# Mutating a minibinder against a Rhodospirillales aldolase

The target is an aldolase from Rhodospirillales.

Target sequence: MDALQELKEAHENKFKHEQNILFKAKIRRNRLVGLWAGDLMELSKSDAEKYAEELVELHIKDTGRDRLQVKIVDDFNRHGVHKSEHRIERQIQDFMLQAIEAVKNE

Starting binder: MTPDEKLLARLQDLAARMTEERRRTGSRKTPEGKRLSEQFGDLLRYINETPTDIEVKKQALRLAYYL

Modelled complex:
Amino acid sequence: MDALQELKEAHENKFKHEQNILFKAKIRRNRLVGLWAGDLMELSKSDAEKYAEELVELHIKDTGRDRLQVKIVDDFNRHGVHKSEHRIERQIQDFMLQAIEAVKNE
Amino acid sequence: MTPDEKLLARLQDLAARMTEERRRTGSRKTPEGKRLSEQFGDLLRYINETPTDIEVKKQALRLAYYL
């Protein structure tokens, strides 16, 4: 039983570690997206930081919705930023890859 | 202090200890830093995934943002 219990705990610890990486990566992704979007909307540095914090808070989620892209599209329209939804989606994906690597190398 | 505020205070303590470990040793990847980081991550996800006060959830995410 001791060897089986050790294997179970090792699997659980690896899963928890991977979930922690993914959760941290999503926070970093939303921060990076927020700063990128804030720059395009010509916000001040202070206002861009506040915008990025707002995007990070989207982790308080509704079920099954991609609130990040929807919010960016809407805010770009309000600020006259002309980026297609496809370009915005690609940028979010690129920042996610970047964020995962950054969190792994912390 | 409410139970949810106590969770946030514990998360703040973990963040402060992680910051001190980096200041003292120059690294968050020491054995102590890694233990603190996993405890921080576990608690952060718990706060986010359970029915916790929304202001506590927001403050927990801000703490992670600036950490």

All structures and binding outcomes here are predictions, and none has been checked by experiment.

## 1. R45S

R45S, in the binder's second helix, comes out far behind in the prediction. Arg45 lies against target Gln19, Asn20 and Phe23 and hydrogen-bonds to Asn20. Serine is probably too short to span that patch, and the variant cannot be placed reliably on the target. The starting design remains the baseline.

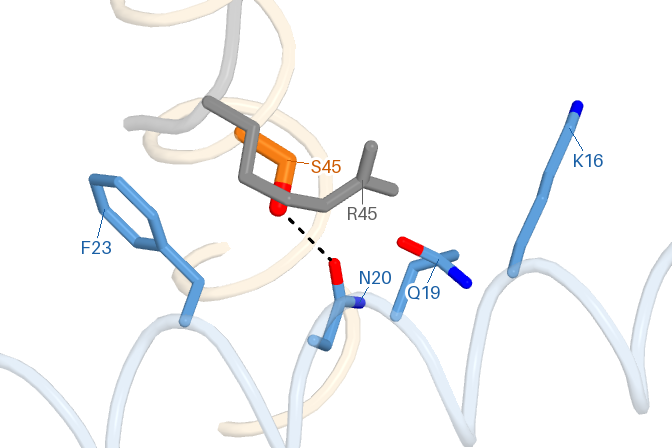
R45S beside target Gln19, Asn20 and Phe23, with the old side chain gray, the new one orange and target residues blue. Only one of the repeated predictions is pictured each time, with dashes for its possible hydrogen bonds; only those that persist from model to model count as bonds in the text.

## 2. E38L and K57W

With E38L and K57W, computed binding goes down sharply. In the baseline, Glu38 on helix 2 hydrogen-bonds to target His17 and Asn20, while Lys57 on helix 3 rests against target Ile60. Leucine cannot form those bonds and tryptophan adds considerable bulk, but the variant's placement is uncertain and neither mutation can be singled out.

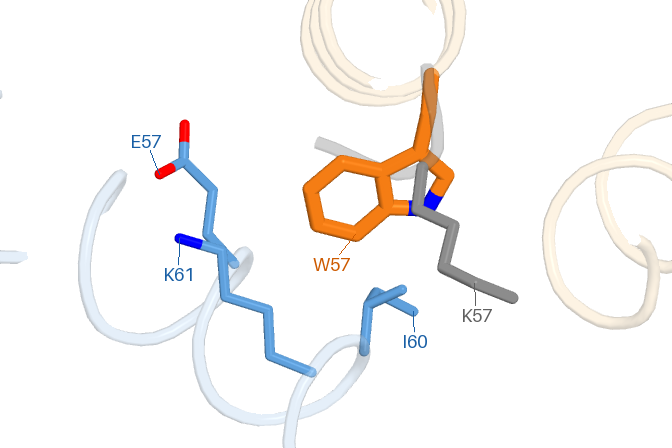
K57W near target Glu57, Ile60 and Lys61.

## 3. L44H and I54M

The pair L44H and I54M is computed to be unfavorable. Both original residues make hydrophobic contacts, Leu44 with target Phe23 and Ile54 with target Ile60. Polar histidine or flexible methionine may suit these surfaces less well, though there is no dependable model of the complex to show how.

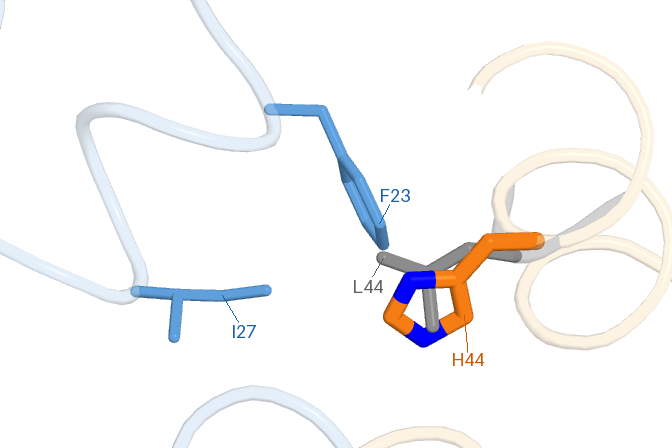
L44H beside target Phe23 and Ile27.

## 4. G41S and Y65I

Together, G41S and Y65I come out far ahead in the prediction and become part of the baseline. On helix 2, Gly41 only grazes target Asn20, whereas Ser41 sits against Asn20 and Lys24 and hydrogen-bonds to the lysine. On helix 3, Ile65 keeps the tyrosine's packing with target Arg31 and Val56, but gives up hydrogen bonds to Arg31 and Glu49 and contact with Ala52 and Glu53.

Serine may fill a small polar gap, and a compact hydrophobic residue may suffice at position 65. Because they arrive together, the credit cannot be divided.

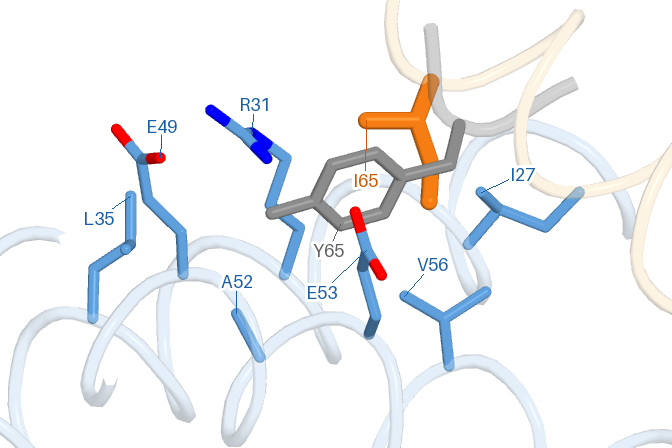
Y65I among target Arg31, Glu49, Ala52, Glu53 and Val56.

## 5. Y66N

Y66N sends computed binding steeply down. Tyr66, near the end of helix 3, hydrogen-bonds to target Glu53. Asparagine can also donate a hydrogen bond, but it likely lacks the reach, and the variant finds no convincing binding arrangement.

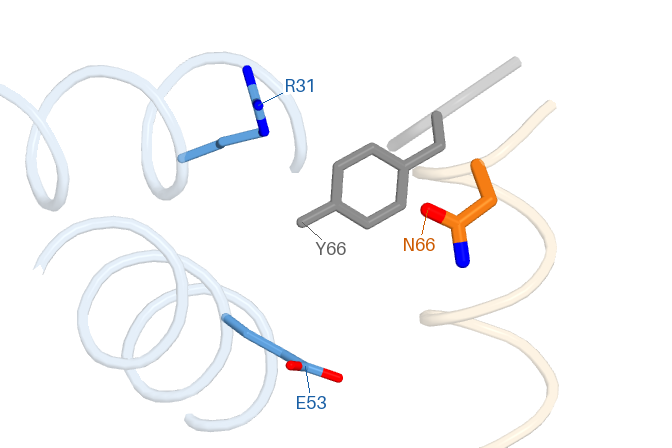
Y66N with target Arg31 and Glu53.

## 6. I54V

I54V leaves the prediction essentially level, so the baseline keeps isoleucine. Ile54 packs against target Ile60, which valine, one carbon smaller, only brushes. That particular contact appears to contribute little.

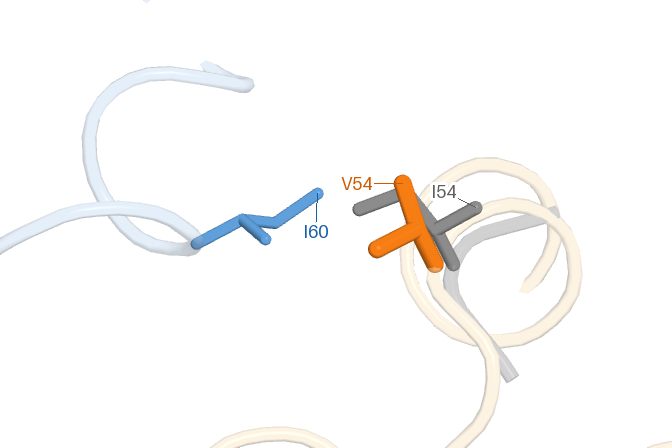
I54V next to target Ile60.

## 7. K29D and K34R

Combining K29D with K34R is computed to be strongly unfavorable. Lys29, in a binder loop, hydrogen-bonds to the backbone of target Asn105 and leans on Glu106; aspartate does neither. Binder position 34 has no lasting contact as either lysine or arginine. A negative charge near target Glu106 is a plausible cause, although K29D is not tested alone.

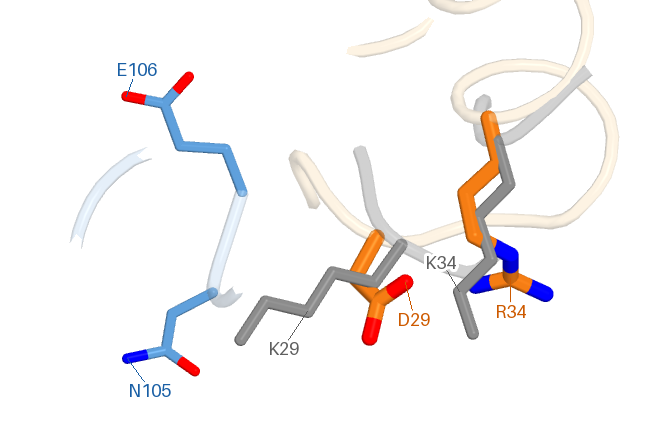
K29D and K34R, with target Asn105 and Glu106.

## 8. N48H and L63V

Computed binding goes up with N48H and L63V, and both are carried forward. Asn48 on helix 2 touches target Phe23. His48 retains that contact and extends to target His59, packing against it and hydrogen-bonding to its backbone. Binder position 63 makes no consistent target contact before or after, so the larger ring is the likelier, though unproven, source of the gain.

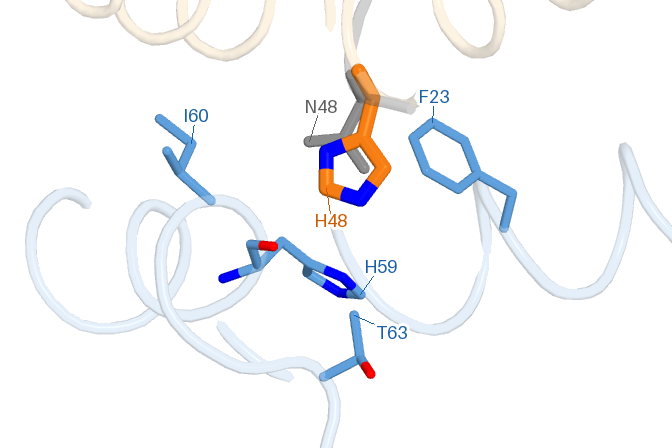
N48H amid target Phe23, His59, Ile60 and Thr63.

## 9. L44M

L44M falls far behind the baseline in the prediction. Methionine still meets target Phe23, as leucine does, but binder Glu38 loses its hydrogen bond to target His17, and binder Ser41 its packing against target Lys24. Leucine's branched shape may seat helix 2 better, though these changes do not fully explain so large a drop.

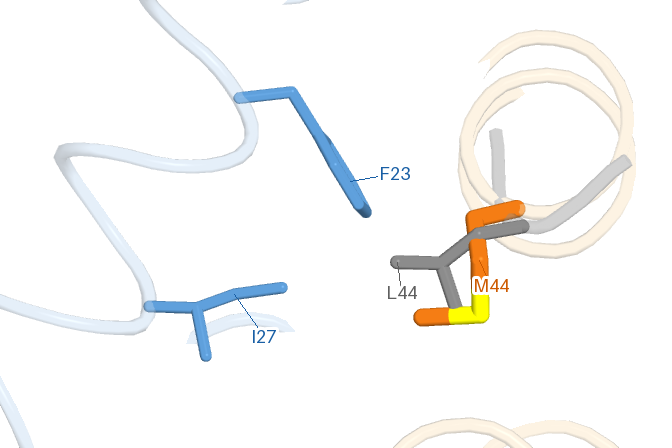
L44M alongside target Phe23 and Ile27.

## 10. A64Y

A64Y is computed to be favorable and joins the baseline. Ala64 on helix 3 has no stable contact with the target. Tyr64 reaches target Lys24, Ile27, Arg28 and Glu106, hydrogen-bonding to the last two, with a backbone hydrogen bond to Arg28 as well. Tyrosine seems well matched to this mixed surface: its ring can cover nonpolar carbons while its hydroxyl serves polar partners.

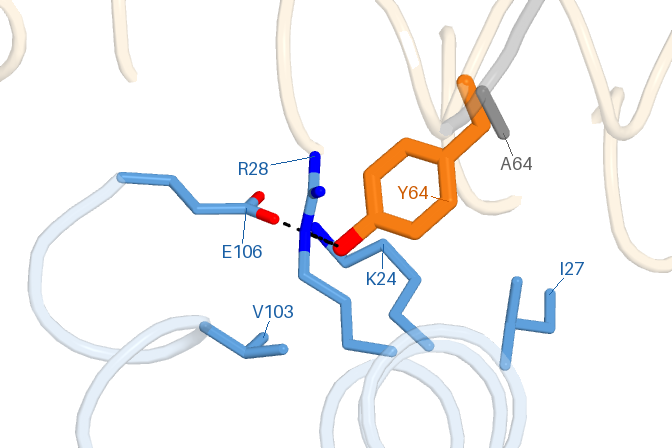
A64Y among target Lys24, Ile27, Arg28 and Glu106.

## 11. D42W and L61I

With D42W and L61I, the design comes out far behind in the prediction. Trp42 still touches target Lys16, but lacks the aspartate's salt bridge to it and hydrogen bond to Asn20. Ile61 keeps leucine's contacts with target Ile27 and Ile60 but misses Val56. Binder Lys29, Glu38 and Tyr64 also lose interactions. The missing charge, the altered branching or both could be responsible.

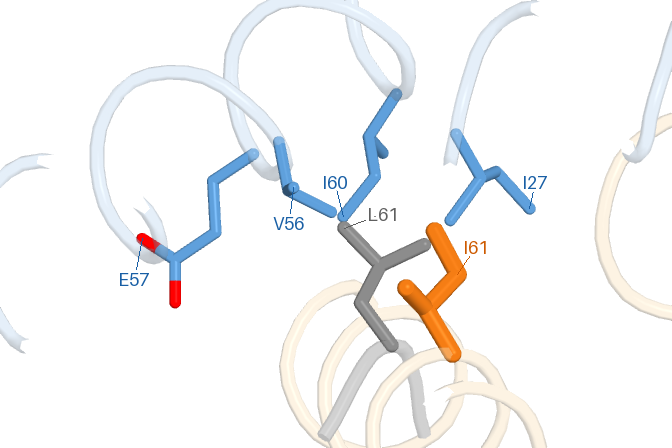
L61I facing target Ile27, Val56, Glu57 and Ile60.

## 12. K29R and E38M

K29R plus E38M makes little difference to computed binding, and neither is kept. Arg29 trades the lysine's contact with target Asn105 for a hydrogen bond to the backbone of Lys104. Met38 disengages, forfeiting the glutamate's bonds to target His17 and Asn20. Either those bonds matter little or the arginine compensates.

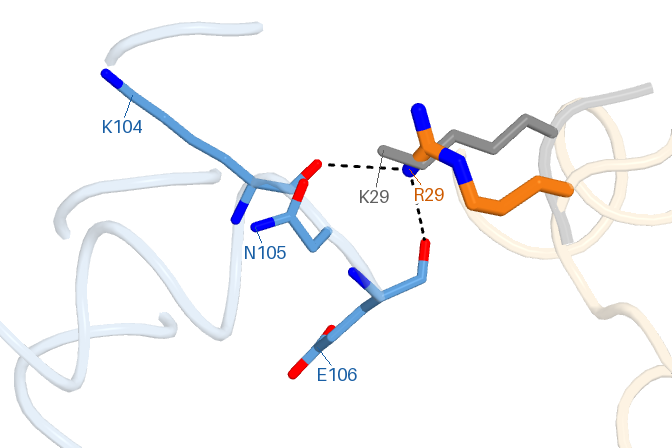
K29R near target Lys104, Asn105 and Glu106.

## 13. E38Q

E38Q alone roughly ties with the baseline in the prediction and is not adopted. Glutamine merely skims target Lys16, His17 and Asn20, without the glutamate's hydrogen bonds. This suggests the bonds are dispensable, perhaps because water can satisfy the same polar groups.

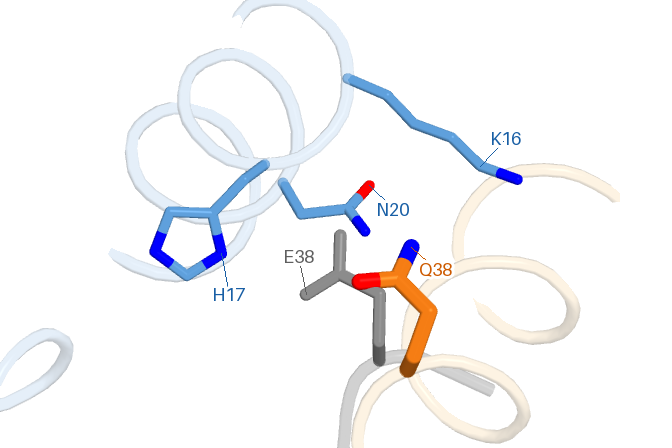
E38Q beside target Lys16, His17 and Asn20.

## 14. L44V and K57Y

Computed binding goes down heavily for L44V with K57Y. No trustworthy bound structure emerges, so the new contacts are unknown. Valine may fall short of target Phe23, which Leu44 reaches, and tyrosine may fit poorly where binder Lys57 meets target Ile60.

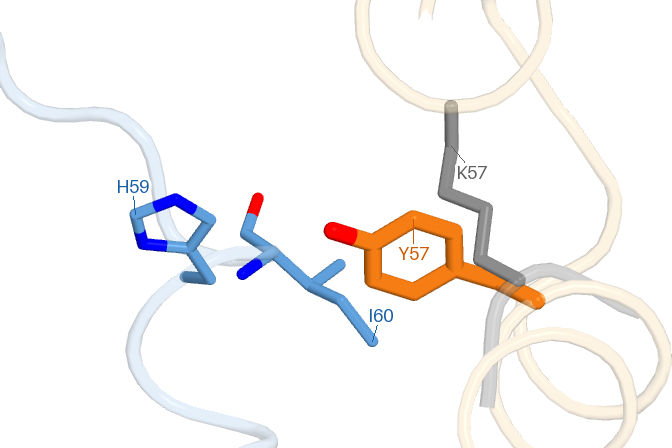
K57Y, with the variant laid onto the earlier design's pose, near target His59 and Ile60.

## 15. K57A and R62N

The variant carrying K57A and R62N is computed to be highly unfavorable. Ala57 still touches target Ile60, but Asn62 loses the arginine's salt bridges to target Glu53 and Glu57. Binder His48 also slips off target His59, and binder Tyr64 loses its backbone hydrogen bond with target Arg28. Removing a positive charge opposite an acidic patch is a likely cost, but K57A may contribute too.

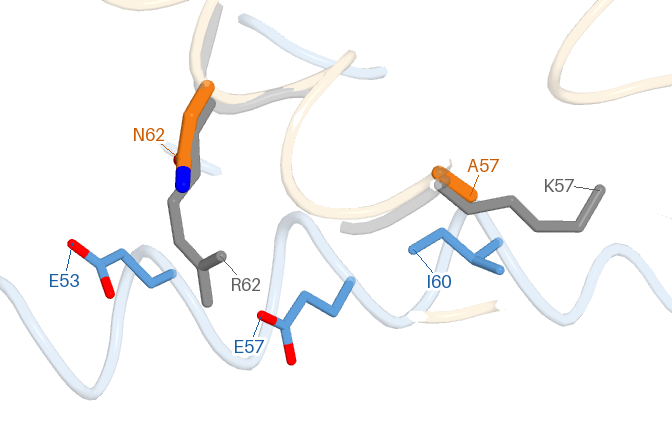
R62N and K57A, with target Glu53, Glu57 and Ile60.

## 16. R28P and E38Q

R28P with E38Q leaves computed binding about where it was, and the baseline stands. In the binder loop, Pro28 settles against target Glu106, which the arginine hardly reaches. Gln38 again lacks the bonds to target His17 and Asn20. Since E38Q alone is neutral, the proline contact seems to add little.

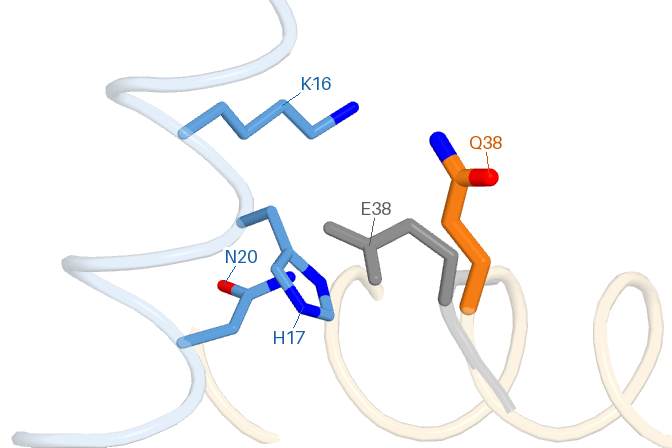
E38Q opposite target Lys16, His17 and Asn20.

## 17. K57F

On its own, K57F comes out far behind in the prediction. Phenylalanine contacts target Ile60, as lysine does, yet binder Leu61 loses that same partner. Binder His48 parts from target His59, and binder Tyr64 loses its backbone bond with target Arg28. The rigid ring may displace neighboring contacts, or the lysine's charge may matter. The charge explanation would also fit the tryptophan, tyrosine and alanine variants, though each of those carries a second mutation.

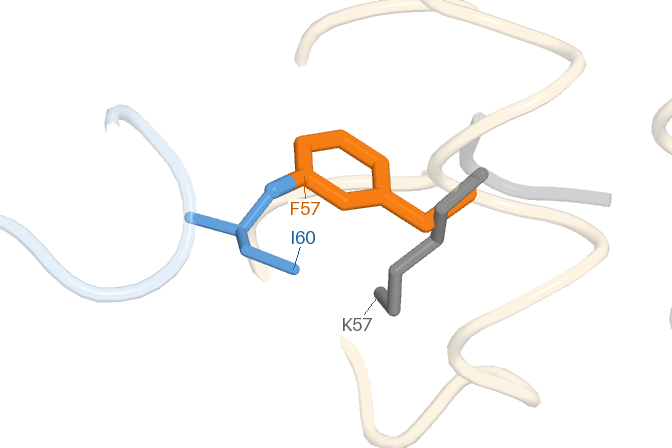
K57F next to target Ile60.

## The final design

Variant 10 is the best overall, far ahead of the start in the prediction and with a confidently modelled interface. It carries G41S, N48H, L63V, A64Y and Y65I.

Final sequence: MTPDEKLLARLQDLAARMTEERRRTGSRKTPEGKRLSEQFSDLLRYIHETPTDIEVKKQALRVYIYL

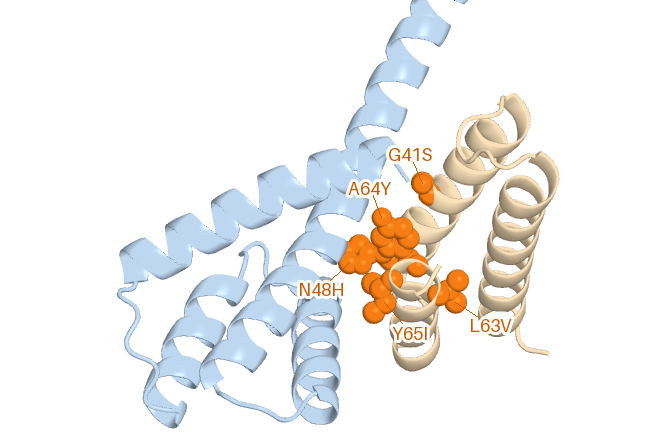
The final complex, with the target pale blue, the binder pale orange and side chains that differ from the start as orange spheres.

## What this target wants from a binder

The predictions favor two helices covering the target's hydrophobic Phe23, Ile27, Val56 and Ile60, with polar partners around them. On binder helix 2, that means branched Leu44 and long Arg45 at target Phe23. Paired mutations also support small polar Ser41 near target Lys24, acidic Asp42 opposite target Lys16, and His48 reaching target His59.

On binder helix 3, the predictions favor Lys57 beside target Ile60, Tyr64 reaching target Arg28 and Glu106, and Tyr66 bonding to target Glu53. Less directly, they support aliphatic Leu61 and Ile65, positive Arg62 facing target Glu53 and Glu57, and a basic residue at loop position 29.

Binder position 38 tolerates glutamine and position 54 tolerates valine. The predictions argue against shortening binder Arg45 or Tyr66, placing an aromatic ring at 57, removing complementary charges, or replacing Leu44, even with a residue as similar as methionine.